The starting design is an antibody Fv modelled against a largely helical face of an Erwiniaceae biofilm development regulator of the YmgB/AriR family.

Target: MPQTRVGPALQNYLDSPDEQYATEAAIIGSIVRKLVATTGHVNNRAIILALVNELESKNNPIHQDVLRNCLQIVVGHTPDENN

Starting design: VH: EVQLQESGPGLVKPGGSLSLSCAASGFTFSYHDMSWVRQTPERGLEWVAYIRRTGRTYYAPSTVKGRFTVSRDNAKNTLYLQMNSLTSEDTAVYYCAAEDPKSPGRLAYWGQGTLVTVSS VL: DIQMTQSPASLSASVGDRVTITCRASENVILLLAWYQQKPGKSPKLLVYNADKLEEGVPSRFSGSGSGTDFSLTISSLQPEDFATYYCQHGNFDQPTFGSGTKLEIK

In silico complex, binder last:
Amino acid sequence: MPQTRVGPALQNYLDSPDEQYATEAAIIGSIVRKLVATTGHVNNRAIILALVNELESKNNPIHQDVLRNCLQIVVGHTPDENN
Amino acid sequence: EVQLQESGPGLVKPGGSLSLSCAASGFTFSYHDMSWVRQTPERGLEWVAYIRRTGRTYYAPSTVKGRFTVSRDNAKNTLYLQMNSLTSEDTAVYYCAAEDPKSPGRLAYWGQGTLVTVSS
Amino acid sequence: DIQMTQSPASLSASVGDRVTITCRASENVILLLAWYQQKPGKSPKLLVYNADKLEEGVPSRFSGSGSGTDFSLTISSLQPEDFATYYCQHGNFDQPTFGSGTKLEIK
């Protein structure tokens, strides 16, 4: 059964992010809100897919670096789950 | 044409040090995250370290921690690897590789490789 | 640490055969997986990234598939130049890991 919510580890991080990654946390939060608004559900896999697509569309190296950080944060807070 | 060229081969005794360099051309070096990858017949490809375009570094955990330092000079289009306290287990072909900026782990450009031999 | 298990370790096949090589990750890598081809004495060559996207210039007989933990590389009709060693690699920044390789040999 697909997840319909952000995983607890990622949600806990987004609630109190490291100060140095405040921008990345805000971007991840924005993607969560967009996914909920457009599809009615969200899970960590959907966030990762959205970040991959966003990164592929960017040509500015600063934006690319920030999006790569976003991916690292989300992947790092996505535990091994078989569903 | 994209080119990555590692420094020439090195022979060093156990406990010694060696610095590798990798000269880049044919692309905007400062836009690419860079990696060092090494290879032996026994262990295959082993990712060693990478450095973000901004200078942040990451290392393979237990095999290289504290002994190797990756750095870059964007003005000279050059990637470096400082290797200290070398053992025979560090004998390998060392490659530099450039990651495509749009896809993590997409090592699109590779150097020819340089042999590092750690031997008595 | 994410472990990458490639299977088989070696494979014998004939020109024209359809071949599938598999890679299993010990943890969910979503789609951050790449495939490389390497011939003796040469550098690795990127074939596939993000699980199923073909690198420019790579022949269309190569395809990647999978997501999560189970991934495969398929060569639909082997050519003489395809006999090489193939490696999978996940792109997780904390634990970039290559598989142990699959040697594809001529039968």

Numbering runs sequentially along each chain. The heavy chain meets a charged patch around target Asp65 and Arg68, while the light chain covers hydrophobic target Ile48, Leu49 and Val52.

Every structure and binding verdict here comes from computation rather than experiment. Each candidate is compared with the working design, the best so far, and only improvements carry forward.

## Heavy-chain 102, light-chain 50

Heavy-chain Lys102 hydrogen-bonds to target Asn59 and the Glu56 backbone; light-chain Asn50 also bonds to Glu56. What follows from mutating Lys102 to Ser and Asn50 to Ile?

Prediction: The pair is computed to be strongly unfavorable. No reliable pose emerges, perhaps because those polar links are lost.

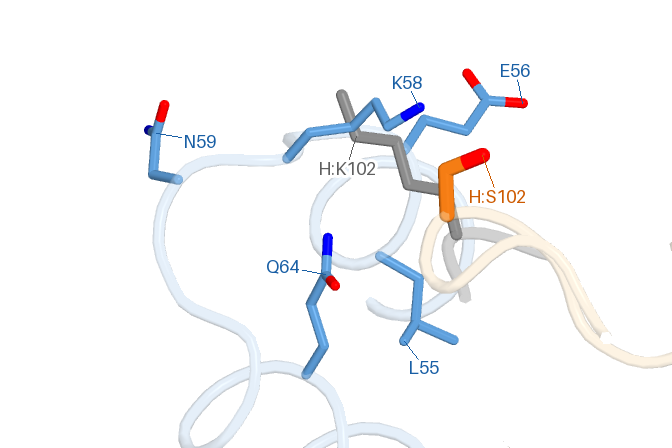
Heavy-chain Lys102 to Ser, with the old side chain gray, the new orange, and target residues, including Glu56 and Asn59, blue. Only one of the repeated predictions is pictured each time, with dashes for its possible hydrogen bonds; some don't hold up in repeat predictions, and the text doesn't count them.

## Heavy-chain 103

Heavy-chain Ser103 grazes target Leu55 and Glu56. What does Ser103 to Lys do?

Prediction: It is predicted to be harmless, but offers no gain and is dropped. Lysine finds no steady partner, despite the nearby glutamate.

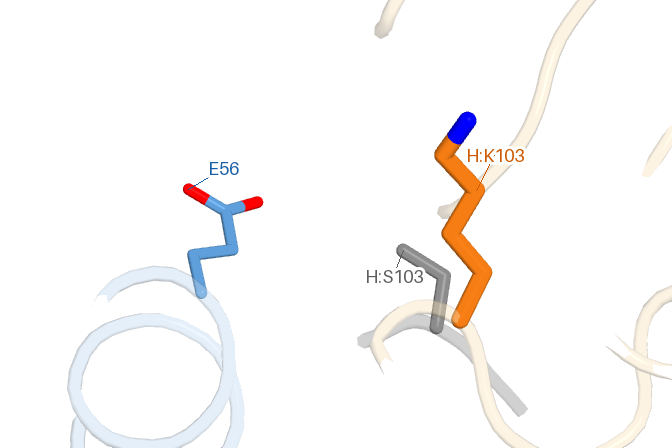
Heavy-chain Ser103 to Lys beside target Glu56.

## Heavy-chain 102

Can heavy-chain Lys102 to Arg preserve the bonds to target Glu56 and Asn59?

Prediction: The predicted effect is sharply negative. The pose becomes uncertain, suggesting that lysine's shape matters beyond its charge.

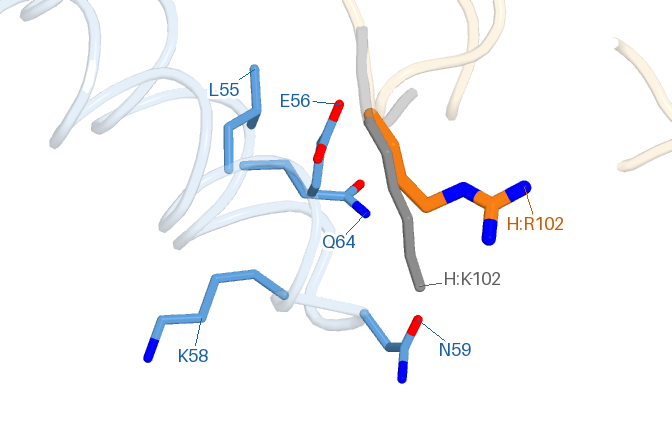
Heavy-chain Lys102 to Arg near target Glu56 and Asn59.

## Heavy-chain 50, light-chain 93

Heavy-chain Tyr50 brushes target Arg68, and light-chain Phe93 rests against target Arg68 and Gln72. How do Tyr50 to Met and Phe93 to Tyr fare?

Prediction: This candidate is inferior by the score. It has no dependable pose, and neither mutation can be singled out.

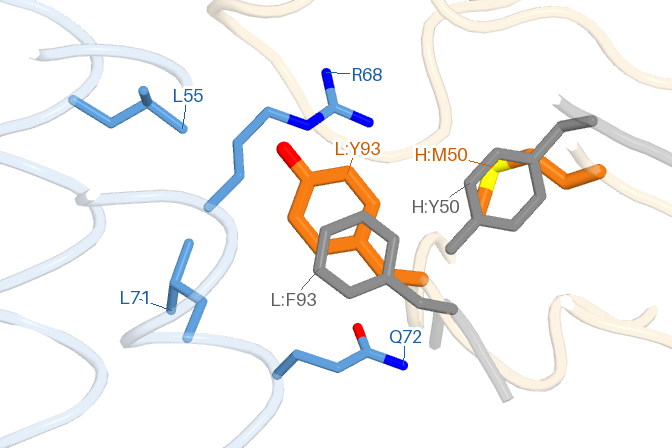
Light-chain Phe93 to Tyr and heavy-chain Tyr50 to Met around target Arg68 and Gln72.

## Heavy-chain 54 and 58

Heavy-chain Thr54 and Tyr58 skim target Asp65 and Gln72, respectively. What about Thr54 to Ile with Tyr58 to Leu?

Prediction: Together they are predicted to be very harmful. No convincing pose remains, which the faint original contacts do not explain.

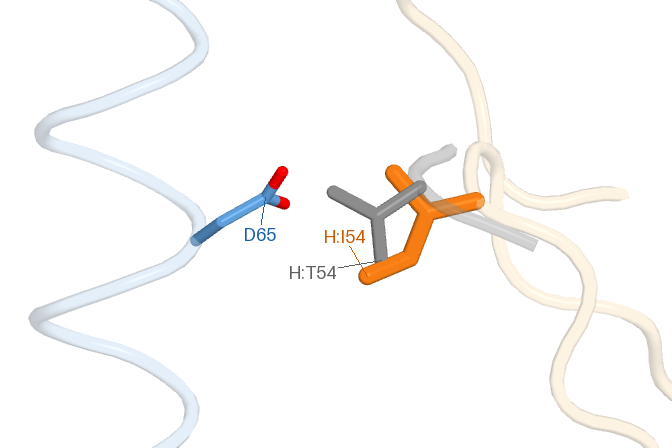
Heavy-chain Thr54 to Ile beside target Asp65.

## Light-chain 30 and 92

Light-chain Ile30 leans on target Ile48, while light-chain Asn92 scarcely reaches target Val75. What comes of Ile30 to Val plus Asn92 to Leu?

Prediction: The pair is computed to be favorable and joins the working design. Val30 contacts target Ile48 and Leu49, and Leu92 settles against Val75. Better hydrophobic matching is a plausible reason, though the credit cannot be divided.

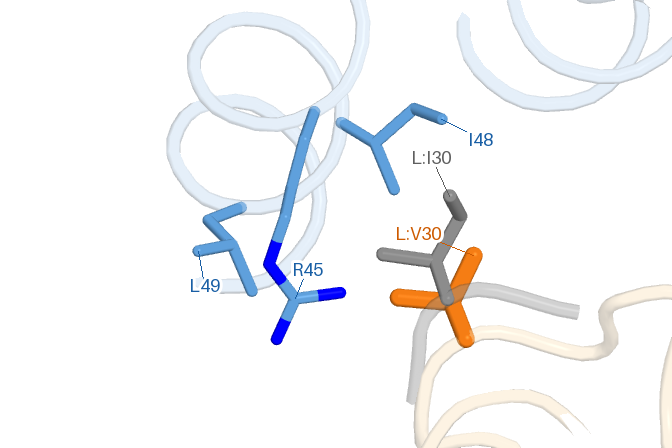
Light-chain Ile30 to Val near target Ile48 and Leu49.

## Heavy-chain 50

Heavy-chain Tyr50 now hydrogen-bonds to target Arg68. Does Tyr50 to Asp suit that positive partner?

Prediction: The mutation is computed to be unfavorable. Aspartate hardly touches Arg68 and is probably too short to exploit the opposite charge.

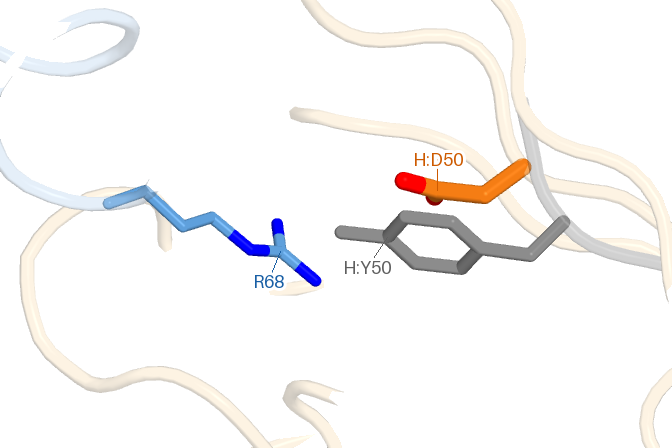
Heavy-chain Tyr50 to Asp beside target Arg68.

## Heavy-chain 52 and 54

Heavy-chain Arg52 salt-bridges target Asp65, lies against Arg68 and hydrogen-bonds to Asn69; heavy-chain Thr54 now contacts Asp65 too. What happens with Arg52 to Phe and Thr54 to Ala?

Prediction: The result is far inferior by the score, with no settled pose. Phenylalanine's inability to replace those polar bonds may contribute.

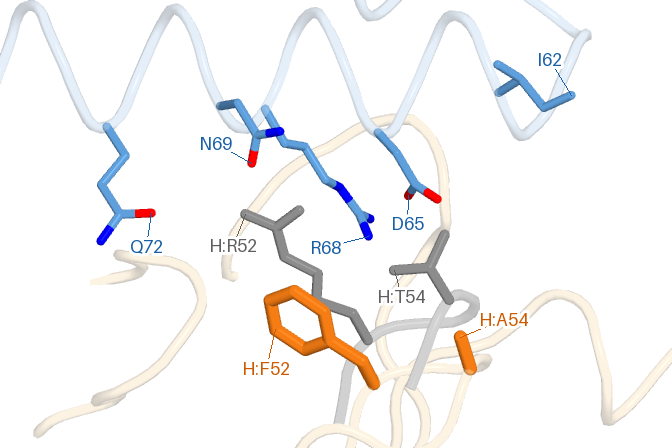
Heavy-chain Arg52 to Phe and Thr54 to Ala near target Asp65, Arg68 and Asn69.

## Heavy-chain 101

Heavy-chain Pro101 only brushes target Leu55 and Gln64. How does Pro101 to Arg perform?

Prediction: The predicted effect is positive, and the mutation is kept. Arg101 salt-bridges target Asp65 and hydrogen-bonds to Gln64 and the Pro61 backbone, while its own backbone bonds to target Arg68. These links apparently outweigh the like charge of Arg68. Meanwhile, heavy-chain Arg53 replaces Arg52 in a salt bridge to target Asp65.

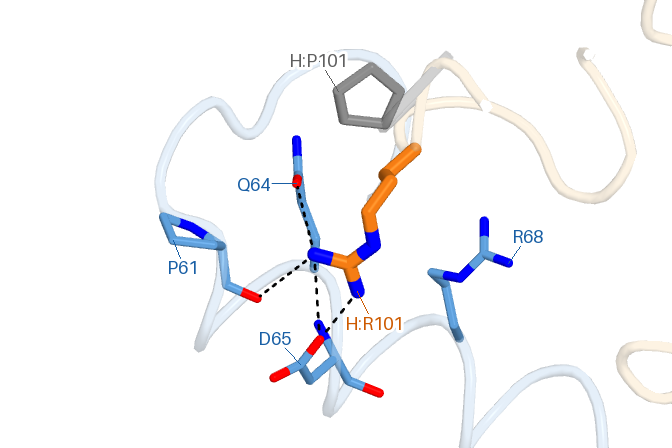
Heavy-chain Pro101 to Arg among target Pro61, Gln64, Asp65 and Arg68.

## Light-chain 30

Light-chain Val30 sits against target Ile48. Is Val30 to Leu a better fit?

Prediction: Leucine is inferior by the score. It touches target Arg45 as well as Ile48, so the contacts alone do not explain the decline.

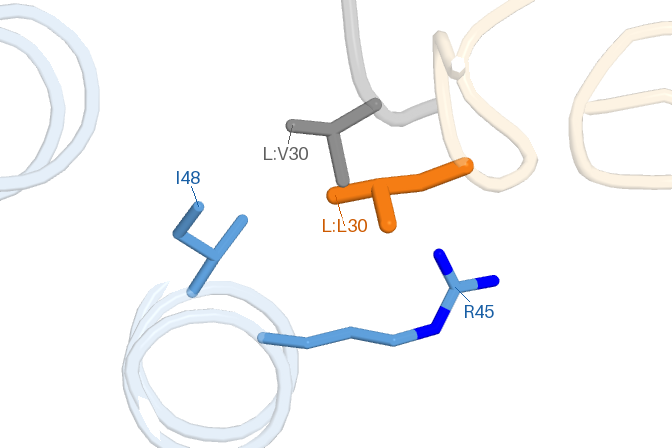
Light-chain Val30 to Leu beside target Arg45 and Ile48.

## Heavy-chain 99 and 102

Heavy-chain Glu99 salt-bridges target Arg68, and heavy-chain Lys102 engages target Glu56 and Asn59. What do Glu99 to Tyr and Lys102 to Leu bring?

Prediction: They are computed to be highly unfavorable. The Fv cannot be placed reliably, possibly because two charged anchors disappear together.

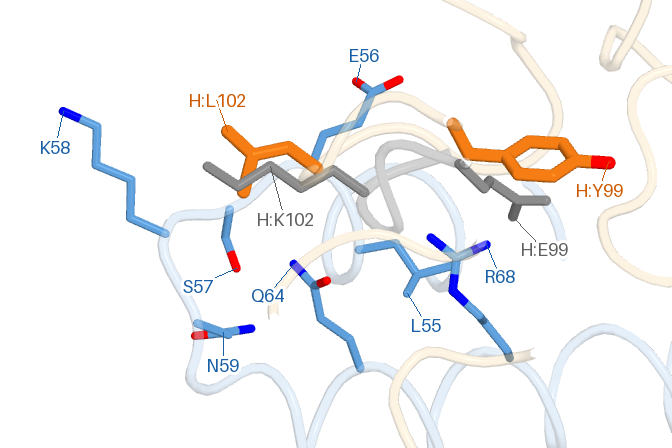
Heavy-chain Lys102 to Leu and Glu99 to Tyr near target Glu56, Asn59 and Arg68.

## Heavy-chain 103, light-chain 31

Heavy-chain Ser103 grazes target Leu55 and Arg68; light-chain Leu31 covers target Leu49 and Val52. How about Ser103 to Asn with Leu31 to Phe?

Prediction: The predicted effect is strongly negative, leaving the pose unresolved. Either larger side chain might crowd the interface.

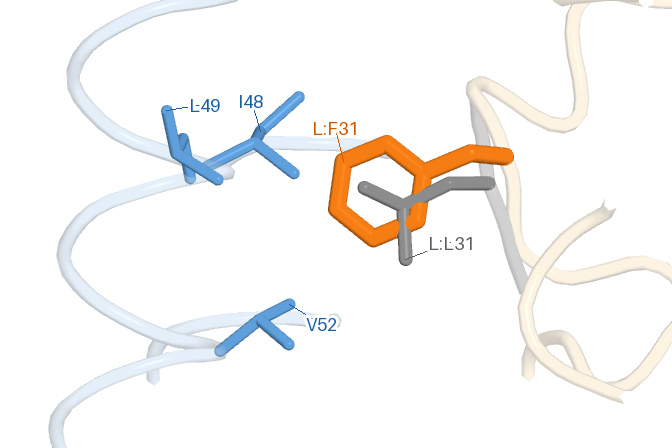
Light-chain Leu31 to Phe near target Leu49 and Val52.

## Heavy-chain 104, light-chain 50

Heavy-chain Pro104 rests on target Leu55, and light-chain Asn50 hydrogen-bonds to target Glu56. Where do Pro104 to Tyr and Asn50 to Ile lead?

Prediction: This combination is predicted to be severely harmful. No trustworthy pose appears; an altered loop shape or the missing hydrogen bond could be responsible.

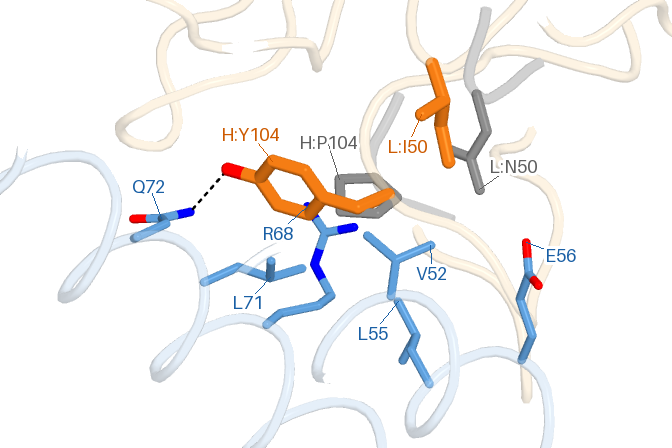
Heavy-chain Pro104 to Tyr and light-chain Asn50 to Ile around target Leu55 and Glu56.

## Heavy-chain 101 again

Heavy-chain Arg101 links target Pro61, Gln64, Asp65 and Arg68. Can Arg101 to Tyr serve this patch?

Prediction: Tyrosine is far inferior by the score. The pose is uncertain, plausibly because a neutral ring cannot reproduce arginine's salt bridge and hydrogen bonds.

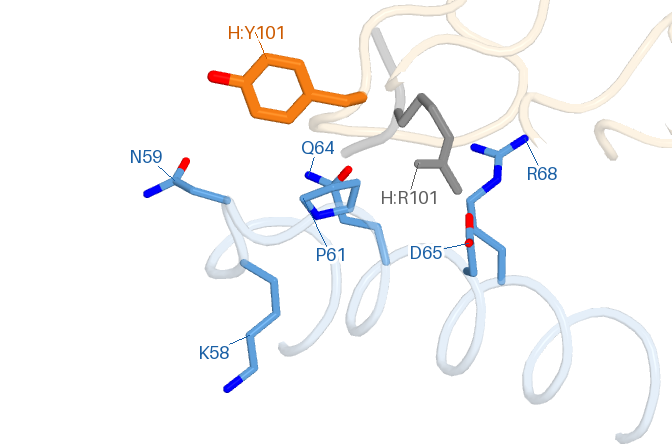
Heavy-chain Arg101 to Tyr, overlaid on the earlier pose, near target Gln64 and Asp65.

## Heavy-chain 104, light-chain 53

Heavy-chain Pro104 contacts target Leu55, while light-chain Lys53 just reaches target Glu56. What results from Pro104 to Val and Lys53 to Thr?

Prediction: The pair is computed to be very unfavorable, with no clear pose. Losing proline's rigidity may matter, but neither candidate that replaces it does so alone.

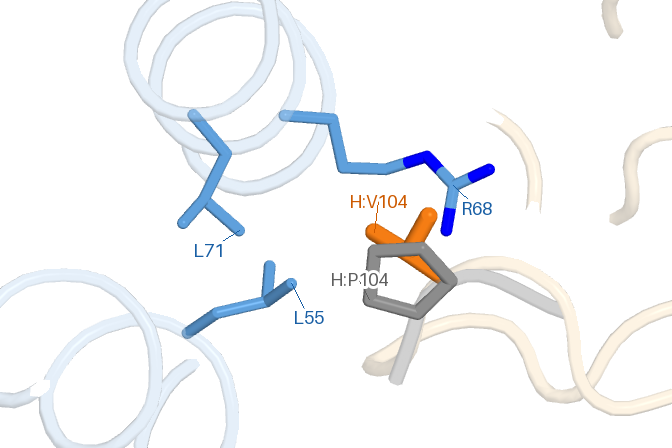
Heavy-chain Pro104 to Val, overlaid on the earlier pose, near target Leu55 and Leu71.

## Heavy-chain 103 again

Heavy-chain Ser103 still skims target Leu55 and Arg68. Does Ser103 to Ala make a difference?

Prediction: It is predicted to be helpful and enters the working design. Alanine's contacts are equally faint, and heavy-chain Arg101 loses its bond to target Gln64, so the gain has no evident explanation in the contacts.

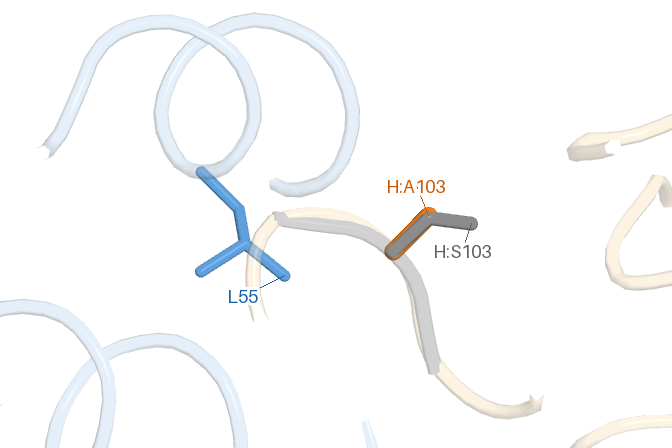
Heavy-chain Ser103 to Ala beside target Leu55.

## Light-chain 31 and 96

Light-chain Leu31 lies against target Leu49 and Val52; light-chain Pro96 has no steady target partner. How do Leu31 to Val and Pro96 to Met fare?

Prediction: The candidate is superior by the score, and both mutations stay. Val31 retains both contacts, while Met96 finds none that last. Elsewhere, heavy-chain Arg52 gains a hydrogen bond to target Asn69, and light-chain Asp94 loses one to target Gln72. Either mutation could be subtly reseating the Fv.

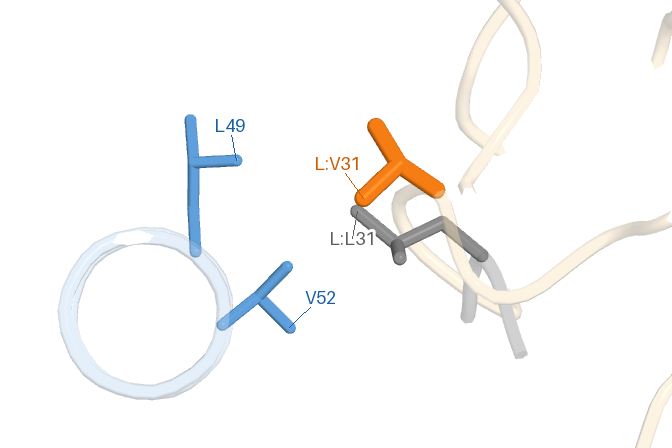
Light-chain Leu31 to Val beside target Leu49 and Val52.

## The resulting design

The best design combines heavy-chain Arg101 and Ala103 with light-chain Val30, Val31, Leu92 and Met96. It is far superior to the start by the score, and its interface is modelled with confidence.

Final design: VH: EVQLQESGPGLVKPGGSLSLSCAASGFTFSYHDMSWVRQTPERGLEWVAYIRRTGRTYYAPSTVKGRFTVSRDNAKNTLYLQMNSLTSEDTAVYYCAAEDRKAPGRLAYWGQGTLVTVSS VL: DIQMTQSPASLSASVGDRVTITCRASENVVVLLAWYQQKPGKSPKLLVYNADKLEEGVPSRFSGSGSGTDFSLTISSLQPEDFATYYCQHGLFDQMTFGSGTKLEIK

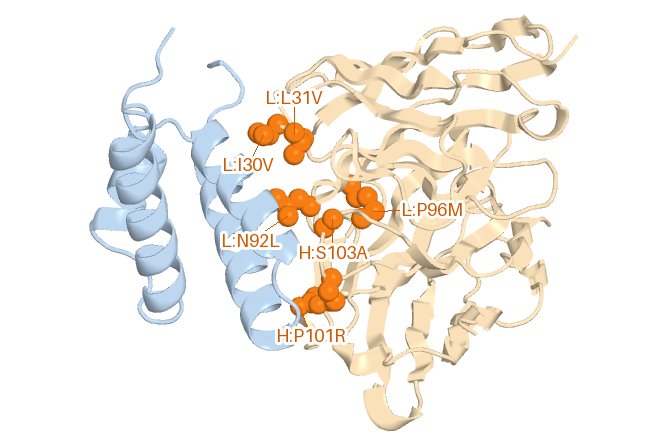
The final complex, with the target pale blue, the binder pale orange and mutated side chains as orange spheres.

The predictions favor a polar heavy-chain surface: Arg53 and Arg101 for target Asp65, acidic Asp33 and Glu99 for target Arg68, Arg52 for target Asn69, and Lys102 for target Glu56 and Asn59. Beside target Leu55, they favor a small heavy-chain Ala103, with Pro104 retained.

On the light chain, they favor hydrophobic side chains: compact valines at 30 and 31 over target Ile48, Leu49 and Val52, Leu92 against target Leu71 and Val75, and Phe93 against target Arg68 and Gln72.

They argue against replacing heavy-chain Lys102, even with arginine, and against aspartate at heavy-chain 50, tyrosine at heavy-chain 101 or leucine at light-chain 30. Changing heavy-chain Arg52, Glu99 or Pro104, or light-chain Asn50, also looks risky, although that evidence comes only from paired mutations.